Interviewer: The target is disulfide bond formation protein DsbA from Streptomyces: MSDSSTAGPVVLDVWCELQCADCHTALADLRALRARYGDRLDVRLRHFPLDKHRHSFAAAQAAEEAVEQGQGWAYAEAVLARHAELADRGEPLLLEVARRLGLDDEEFDTALIDGRHTLIVDADQAEGKAIGVTGTPTYVIGGERLDGGKSQDGLRERVEEIADRLLAEV

The starting nanobody, numbered sequentially, is: EVQLVESGGGVVQPGGSLRLSCVASRIISEYNSFAWYRQTPGNQRDWLATIYSDDDTDYADSVKGRFTVSRDNAKNTVYLQMNSLRPEDTALYYCRDVDGKYWGQGTLVTVSS

Structure prediction before any mutation:
Amino acid sequence: MSDSSTAGPVVLDVWCELQCADCHTALADLRALRARYGDRLDVRLRHFPLDKHRHSFAAAQAAEEAVEQGQGWAYAEAVLARHAELADRGEPLLLEVARRLGLDDEEFDTALIDGRHTLIVDADQAEGKAIGVTGTPTYVIGGERLDGGKSQDGLRERVEEIADRLLAEV
Amino acid sequence: EVQLVESGGGVVQPGGSLRLSCVASRIISEYNSFAWYRQTPGNQRDWLATIYSDDDTDYADSVKGRFTVSRDNAKNTVYLQMNSLRPEDTALYYCRDVDGKYWGQGTLVTVSS
């Protein structure tokens, strides 16, 4: 009886990569959404490394290691805030951010070398391509795909509108 | 895991003020963001205010202009200053890391004549 009245959180998937300036611009909206909806909205960082950004694959693996260590969003935001420096420095920056956040940087370095997160990154990228993602950031919520790479005007409001509708239907 | 404990609630008349505190068991990181929520019986927790890692702030429309969130990292504390309180502000108030899963016991604010 009561079991059928409980749904999981509304899911917002964001295909993103950590060398991307537009993904950095999106952070203000994404952190506001996470705060506003709390446990009712699951904002997921989905990896979409771009060939033109030579460190985006390594950065995606690093972000997954940070998730394993309990600091996924803090890590991803810190790297995005320094995305231009990532373009120049590559993996040394990824390790520096891990160290500054107090993560186990030896385990972090090992994870990048042994490729333990490669399957997760590849799976996210493949799913993104299958649903028509061609750039970052790209949002999916309620079956609707929203392209944040062209313009972010009104995008948070559209996400909020969809999330509120879905939460009201429960 | 960082746990936060709320305090400073009490009984106040309409139009009054209270300052709530949210104290962490460990040093709070300036890389984390914190938010205040409130809850009435039978309802979900409502978001009120956020202070982000870069000290920018954001407020729900229902409290904007009346409530102010701030932080003092040296004291491991996040604050909510509540002014011009109304009976509809009566609730249990919570503070949490935006991306955390821990909820404290909350602190009760009662606004009544």
């Amino acid at each position: 009886m009561s079991d059928s009245s409980t749904a999981g959180p509304v899911v917002l998937d964001v295909w993103c990569e950590l060398q991307c300036a537009d993904c950095h611009t999106a952070l203000a909206d994404l952190r506001a959404l996470r705060a506003r909806y709390g446990d009712r909205l699951d904002v997921r960082l989905r990896h979409f490394p771009l060939d033109k950004h030579r460190h985006s694959f390594a950065a995606a693996q690093a972000a997954e290691e940070a998730v394993e260590q309990g600091q996924g969003w803090a890590y991803a935001e810190a790297v995005l805030a320094r995305h231009a420096e990532l373009a120049d420095r590559g993996e040394p920056l990824l390790l520096e951010v891990a160290r500054r956040l107090g993560l186990d940087d030896e385990e972090f370095d090992t994870a990048l070398i042994d490729g333990r997160h490669t399957l997760i990154v590849d799976a996210d990228q493949a799913e993104g391509k299958a649903i028509g993602v061609t750039g970052t950031p790209t949002y999916v919520i309620g079956g609707e795909r929203l392209d944040g790479g062209k313009s972010q005007d009104g995008l948070r409001e559209r996400v909020e509108e969809i999330a509120d509708r879905l939460l009201a239907e429960v | 895991e960082v746990q936060l404990v709320e305090s400073g609630g009490g009984v106040v008349q309409p139009g009054g003020s209270l300052r709530l505190s949210c104290v962490a068991s460990r040093i709070i990181s300036e890389y984390n963001s914190f938010a205040w929520y409130r809850q009435t019986p039978g309802n979900q927790r409502d978001w009120l205010a956020t202070i982000y890692s870069d000290d920018d702030t954001d407020y729900a429309d229902s409290v904007k202009g009346r409530f102010t969130v701030s932080r003092d990292n040296a004291k491991n504390t996040v604050y909510l200053q509540m002014n011009s309180l109304r009976p509809e502000d009566t609730a249990l108030y919570y503070c949490r890391d935006v991306d955390g899963k821990y909820w404290g016991q909350g602190t009760l604010v009662t606004v009544s004549s």

Designer: All structures and outcomes here are computed, with each mutation's effect inferred from a predicted complex rather than measured.

Interviewer: The first step makes Asn32→Asp in the binder's CDR1 and Thr50→Glu in CDR2. What happens?

Designer: It ranks far lower, with no reliable pose. Asn32 only grazes target Gln71 and Ala74, while Thr50 rests on target Ala35, whose methyl group probably makes a poor neighbour for a charge. The starting design stays as the template, the best design so far.

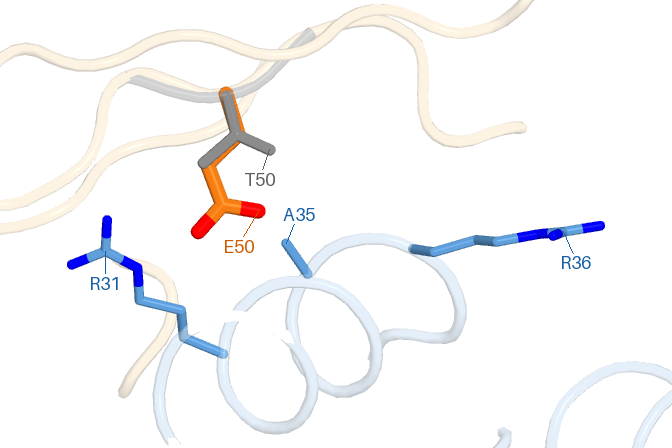
Thr50→Glu overlaid on the template's pose near target Arg31, Ala35 and Arg36, with the old side chain gray, the new orange and target residues blue. Dashes in these pictures mark polar contacts in a single prediction; only those that persist from model to model count as bonds in the text.

Interviewer: What about Val98→Asp and Asp99→Glu in CDR3?

Designer: A large predicted loss. Glu99 gives up a salt bridge to target Arg34 for hydrogen bonds to the backbone of target Gly72, Trp73 and Ala74. Asp98 takes over that bridge, but loses valine's packing on Ala35 and sits near target Glu77, where repulsion may cost it.

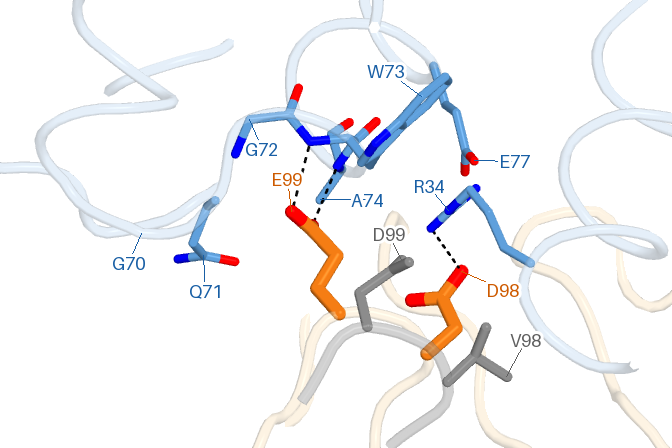
Val98→Asp and Asp99→Glu with target Arg34, Gly70 to Ala74, and Glu77.

Interviewer: And Asp56→Glu in CDR2 with Val98→Ser?

Designer: It ranks about level, so the template stands. Position 56 loses only a marginal contact. Ser98 trades packing for a backbone hydrogen bond to target Arg34, and Asp99 loses its salt bridge. New hydrogen bonds from binder Arg26 and Ser53 to target Gln71 and Arg31, respectively, may compensate.

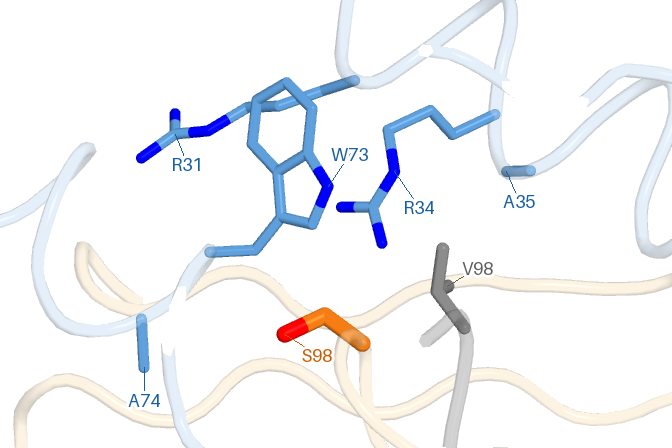
Val98→Ser with target Arg31, Arg34, Ala35, Trp73 and Ala74.

Interviewer: Next, Asn32→Gln with Tyr52→Leu in CDR2?

Designer: This is expected to be a much weaker binder, and its placement is uncertain. Tyr52 lies against target Arg31. Leucine offers neither a flat ring nor a polar tip for that arginine, though the longer Gln32 could also be responsible.

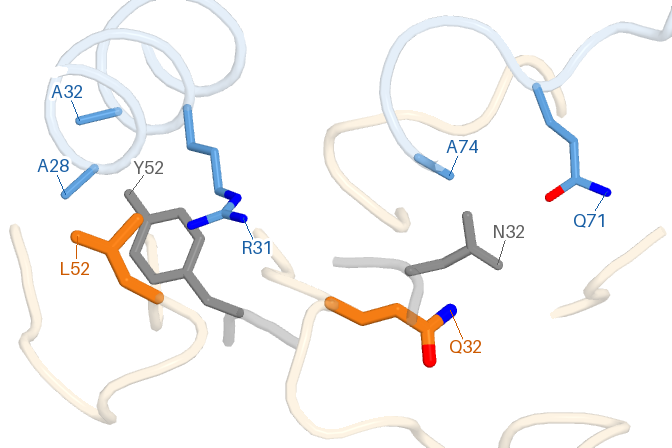
Tyr52→Leu and Asn32→Gln with target Ala28, Arg31, Ala32, Gln71 and Ala74.

Interviewer: Arg96→Glu and Asp99→Gly, both in CDR3?

Designer: It ranks far lower, without a dependable pose. The mutations remove the binder's side of two salt bridges, Arg96 to target Asp39 and Asp99 to target Arg34. Glu96 would also face a like charge.

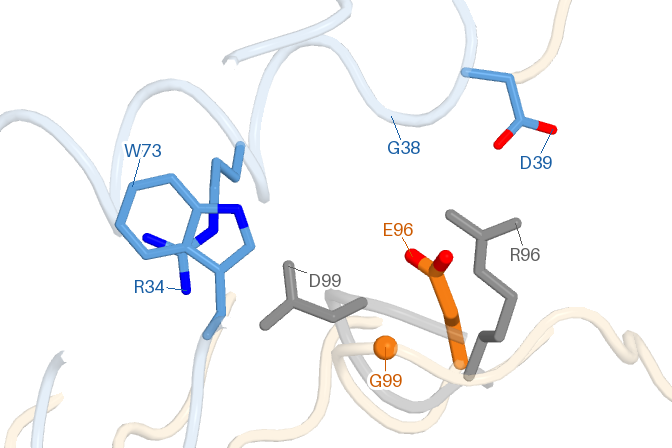
Arg96→Glu and Asp99→Gly overlaid on the template's pose near target Arg34, Gly38, Asp39 and Trp73.

Interviewer: How about Tyr52→Phe with Lys101→Ala in CDR3?

Designer: It is predicted to bind much worse. Phe52 still lies against target Arg31, and Lys101 only brushes target Asp39 in the template, so the contacts explain little. The missing hydroxyl or positive charge may matter.

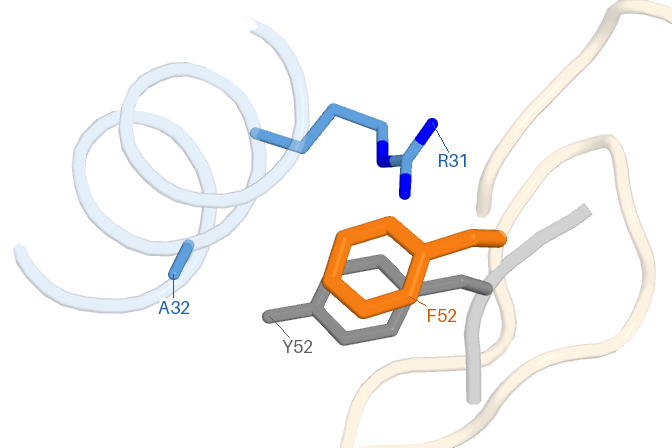
Tyr52→Phe with target Arg31 and Ala32.

Interviewer: Thr50→Phe and Arg96→Lys?

Designer: The predicted loss is large. Lysine keeps the charge but makes no lasting contact with target Asp39, perhaps because it lacks arginine's reach and forked tip. Phe50 still meets target Ala35, but binder Tyr37 and Val98 lose their hold on that alanine, suggesting crowding.

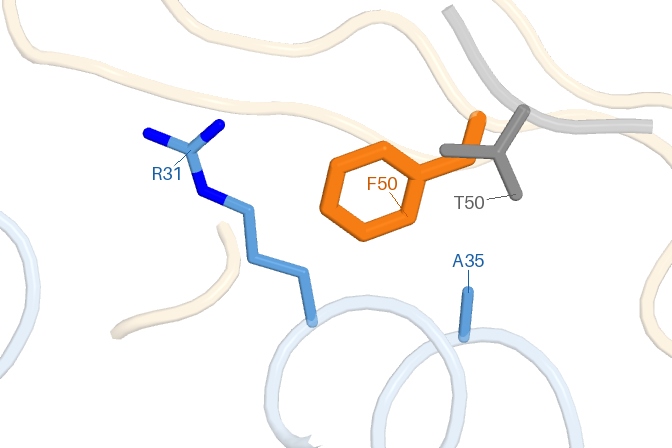
Thr50→Phe with target Arg31 and Ala35.

Interviewer: What do Tyr52→Gln and Val98→Leu do?

Designer: They bring a large predicted gain, and this becomes the template. Gln52 keeps the packing on target Arg31 and adds a hydrogen bond to target Glu77. Leu98 stays against Ala35, and its backbone bonds to Arg34. Binder Asp99 exchanges its Arg34 salt bridge for bonds to the target backbone at Gly72 and Trp73, while binder Asp54 loses its bridge to Arg31. The fit seems to improve despite losing two salt bridges, though neither mutation can take sole credit.

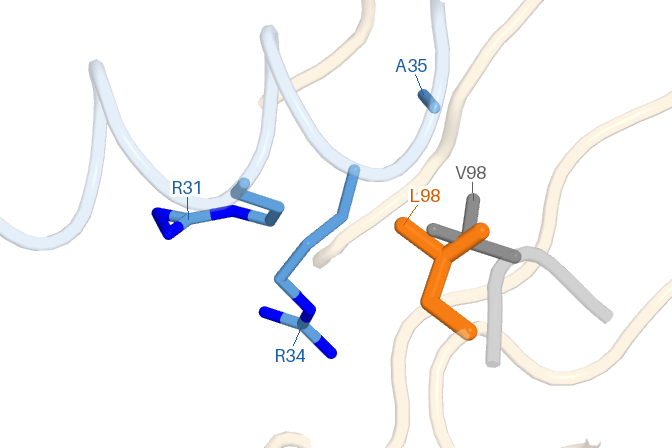
Val98→Leu with target Arg31, Arg34 and Ala35.

Interviewer: From there, Tyr31→Leu in CDR1 and Leu98→Asp?

Designer: It ranks far lower and has no trustworthy pose. In the template, Tyr31 covers target Glu77, Ala78 and Ala81, and leucine would cover less. Asp98 would again put a charge where a hydrocarbon meets target Ala35.

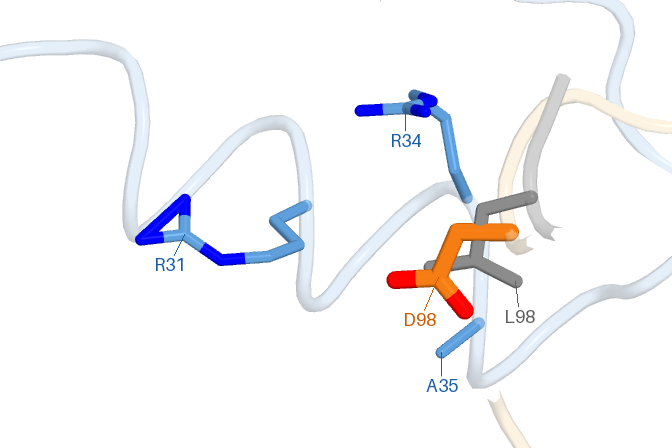
Leu98→Asp overlaid on the template's pose near target Arg31, Arg34 and Ala35.

Interviewer: Tyr31→Arg with Asp99→Glu?

Designer: A much weaker binder is expected, with no settled pose. Arginine replaces a packing ring with a flexible, charged chain. Asp99 bonds to the target backbone from Gly72 to Ala74, and an extra carbon might disturb that, although Glu99 makes those same bonds in the second step.

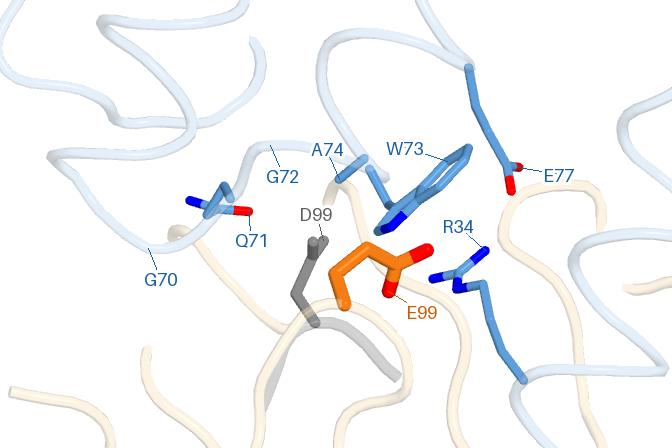
Asp99→Glu overlaid on the template's pose near target Arg34, Gly70 to Ala74, and Glu77.

Interviewer: And Leu98→Glu with Asp99→Tyr?

Designer: Another large predicted loss, and the docking is unclear. Glu98 brings charge to the contact with target Ala35, while bulky Tyr99 lacks the compact carboxylate suited to accepting backbone hydrogen bonds.

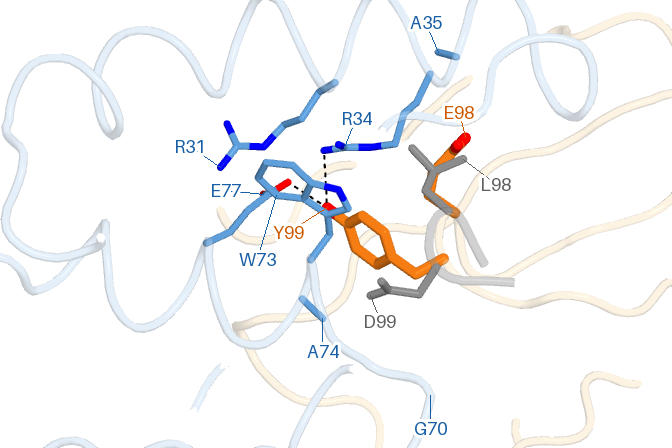
Leu98→Glu and Asp99→Tyr with target Arg31, Arg34, Ala35, Gly70, Trp73, Ala74 and Glu77.

Interviewer: Gln52→Phe and Leu98→Ser?

Designer: The pair is predicted to bind far worse. Phe52 packs on target Arg31 but cannot hydrogen-bond to Glu77. Ser98 keeps the backbone bond to Arg34 but leaves Ala35. Serine is tolerated in the third step, beside Tyr52, so it may not be the main cause.

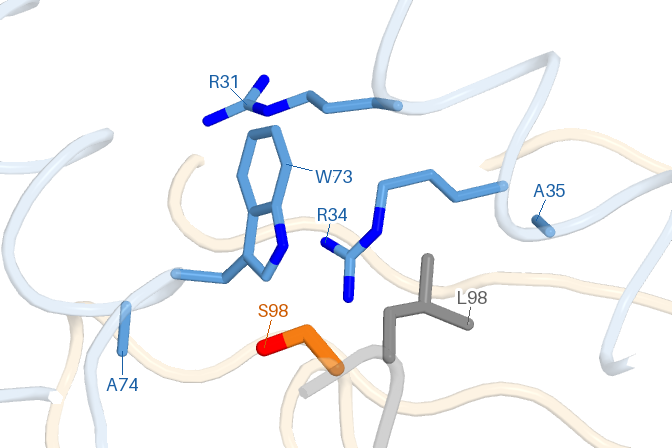
Leu98→Ser with target Arg31, Arg34, Ala35, Trp73 and Ala74.

Interviewer: What about Ser29→Met and Asn32→Thr in CDR1?

Designer: It ranks much lower, with no convincing pose. In this template Asn32 hydrogen-bonds to target Gln71, which threonine may not reach. Ser29 just skims target Arg100 and Leu101, where methionine may be too large.

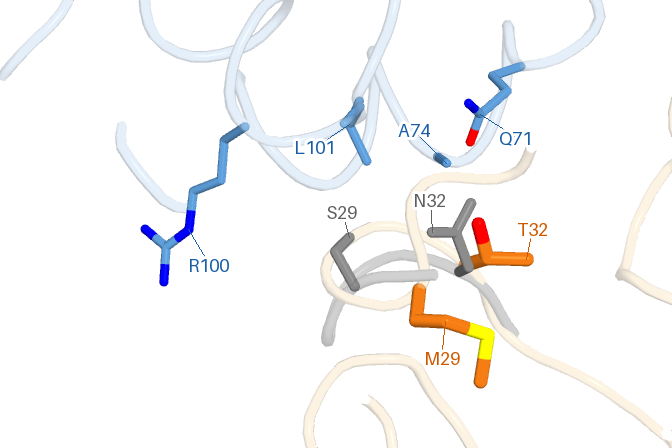
Ser29→Met and Asn32→Thr overlaid on the template's pose near target Gln71, Ala74, Arg100 and Leu101.

Interviewer: Tyr31→Asp with Leu98→Ile?

Designer: Expect a far weaker binder, again without a reliable pose. Asp31 removes the ring and would bring negative charge near target Glu77. Isoleucine preserves the nonpolar character facing target Ala35, though it branches differently, and its own effect cannot be separated.

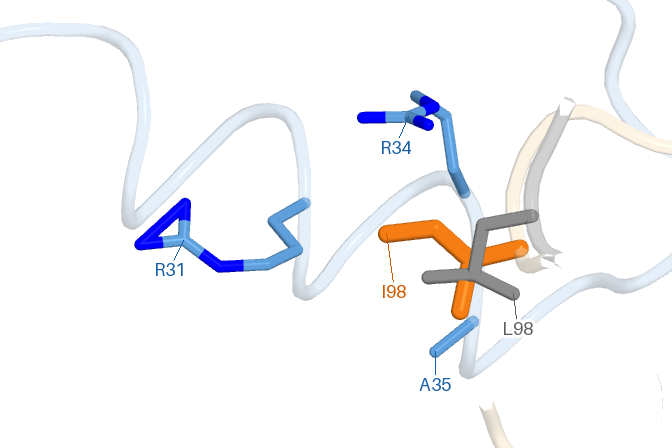
Leu98→Ile overlaid on the template's pose near target Arg31, Arg34 and Ala35.

Interviewer: Ile27→His and Asn32→Ile in CDR1?

Designer: This ranks higher and becomes the template. Ile32 swaps the hydrogen bond to target Gln71 for packing on Gln71 and Leu101, a natural partner for a nonpolar side chain. His27 makes no stable contact, where isoleucine only grazes Leu101. Binder Ser29 now bonds to the backbone of target Arg100, and Tyr31 to target Arg82. Tighter CDR1 contact plausibly outweighs the lost bonds from binder Gln52 to Glu77 and Asp99 to Gly72, but either mutation could contribute.

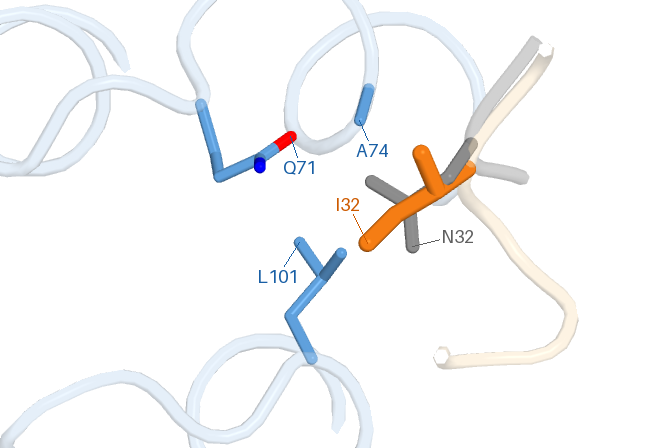
Asn32→Ile with target Gln71, Ala74 and Leu101.

Interviewer: Arg26→Gly in CDR1 with Arg96→Leu?

Designer: A large predicted loss, with the pose unresolved. Arg26 hardly reaches target Gln71 and Gly102, so the likelier cause is removing Arg96's salt bridge to target Asp39, although glycine could loosen the loop.

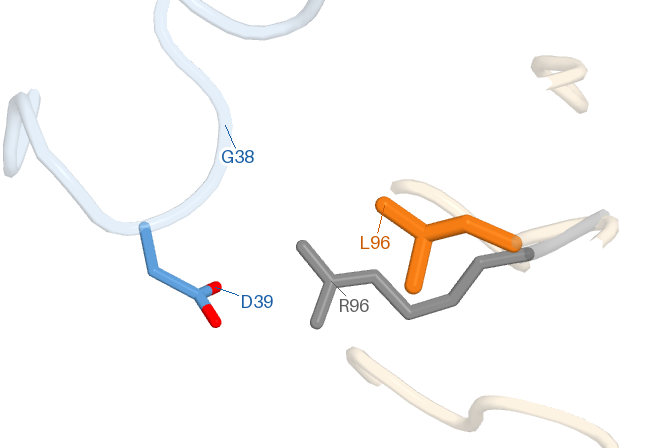
Arg96→Leu overlaid on the template's pose near target Gly38 and Asp39.

Interviewer: Arg26→Pro with Asp58→Glu in CDR2?

Designer: It ranks far lower, so the template stays. Pro26 makes no lasting contact. Asp58 only brushes target Ala32, whereas Glu58 forms a salt bridge with target Arg156, outside the template's site. Meanwhile binder Ser29 and Tyr31 lose their bonds to target Arg100 and Arg82, suggesting that the nanobody shifts or proline distorts CDR1.

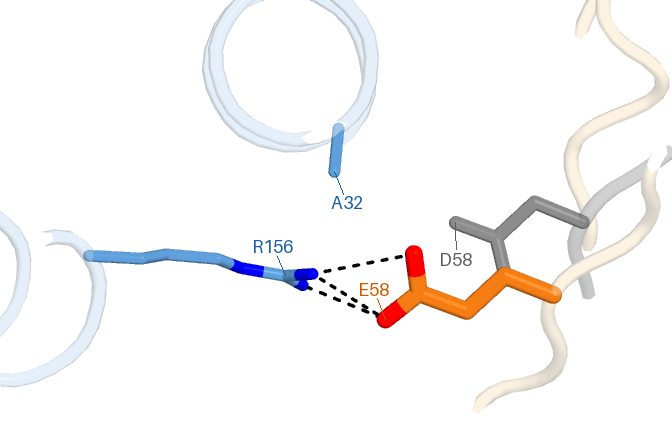
Asp58→Glu with target Ala32 and Arg156.

Interviewer: Which design comes out best overall?

Designer: The one carrying Ile27→His, Asn32→Ile, Tyr52→Gln and Val98→Leu. It ranks far above the start and has a confidently predicted interface: EVQLVESGGGVVQPGGSLRLSCVASRHISEYISFAWYRQTPGNQRDWLATIQSDDDTDYADSVKGRFTVSRDNAKNTVYLQMNSLRPEDTALYYCRDLDGKYWGQGTLVTVSS

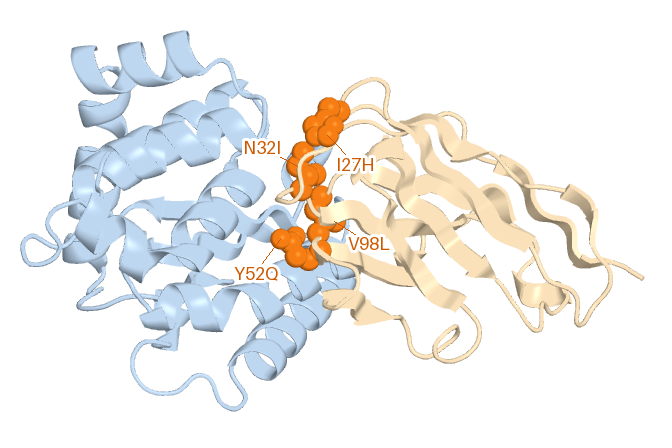
The final complex, with the target pale blue, the binder pale orange and side chains that differ from the start as orange spheres.

Interviewer: What does this target want from a binder?

Designer: The predictions favor close, uncharged packing around target Ala35, supplied by binder Leu98, Trp47 and a small Thr50, with Tyr37 bonding to its backbone. Beside it, target Arg31 takes packing from polar Gln52 and a salt bridge from Asp56. Target Asp39 pairs with Arg96 and hydrogen-bonds to Trp103, while a short acid at binder position 99 suits the backbone of target Trp73 and Ala74.

Around target Leu101, they favor the ring of binder Tyr31, a nonpolar Ile32 and a small Ser29, with Glu30 pairing with target Arg100.

They disfavor acids at binder position 98, bulk or charge at 50, leucine or phenylalanine at 52, and replacing Tyr31, Arg96 or Asp99. Since the mutations come in pairs, each of these warnings is an inference. A new salt bridge alone is no sign of a predicted gain if the surrounding fit suffers.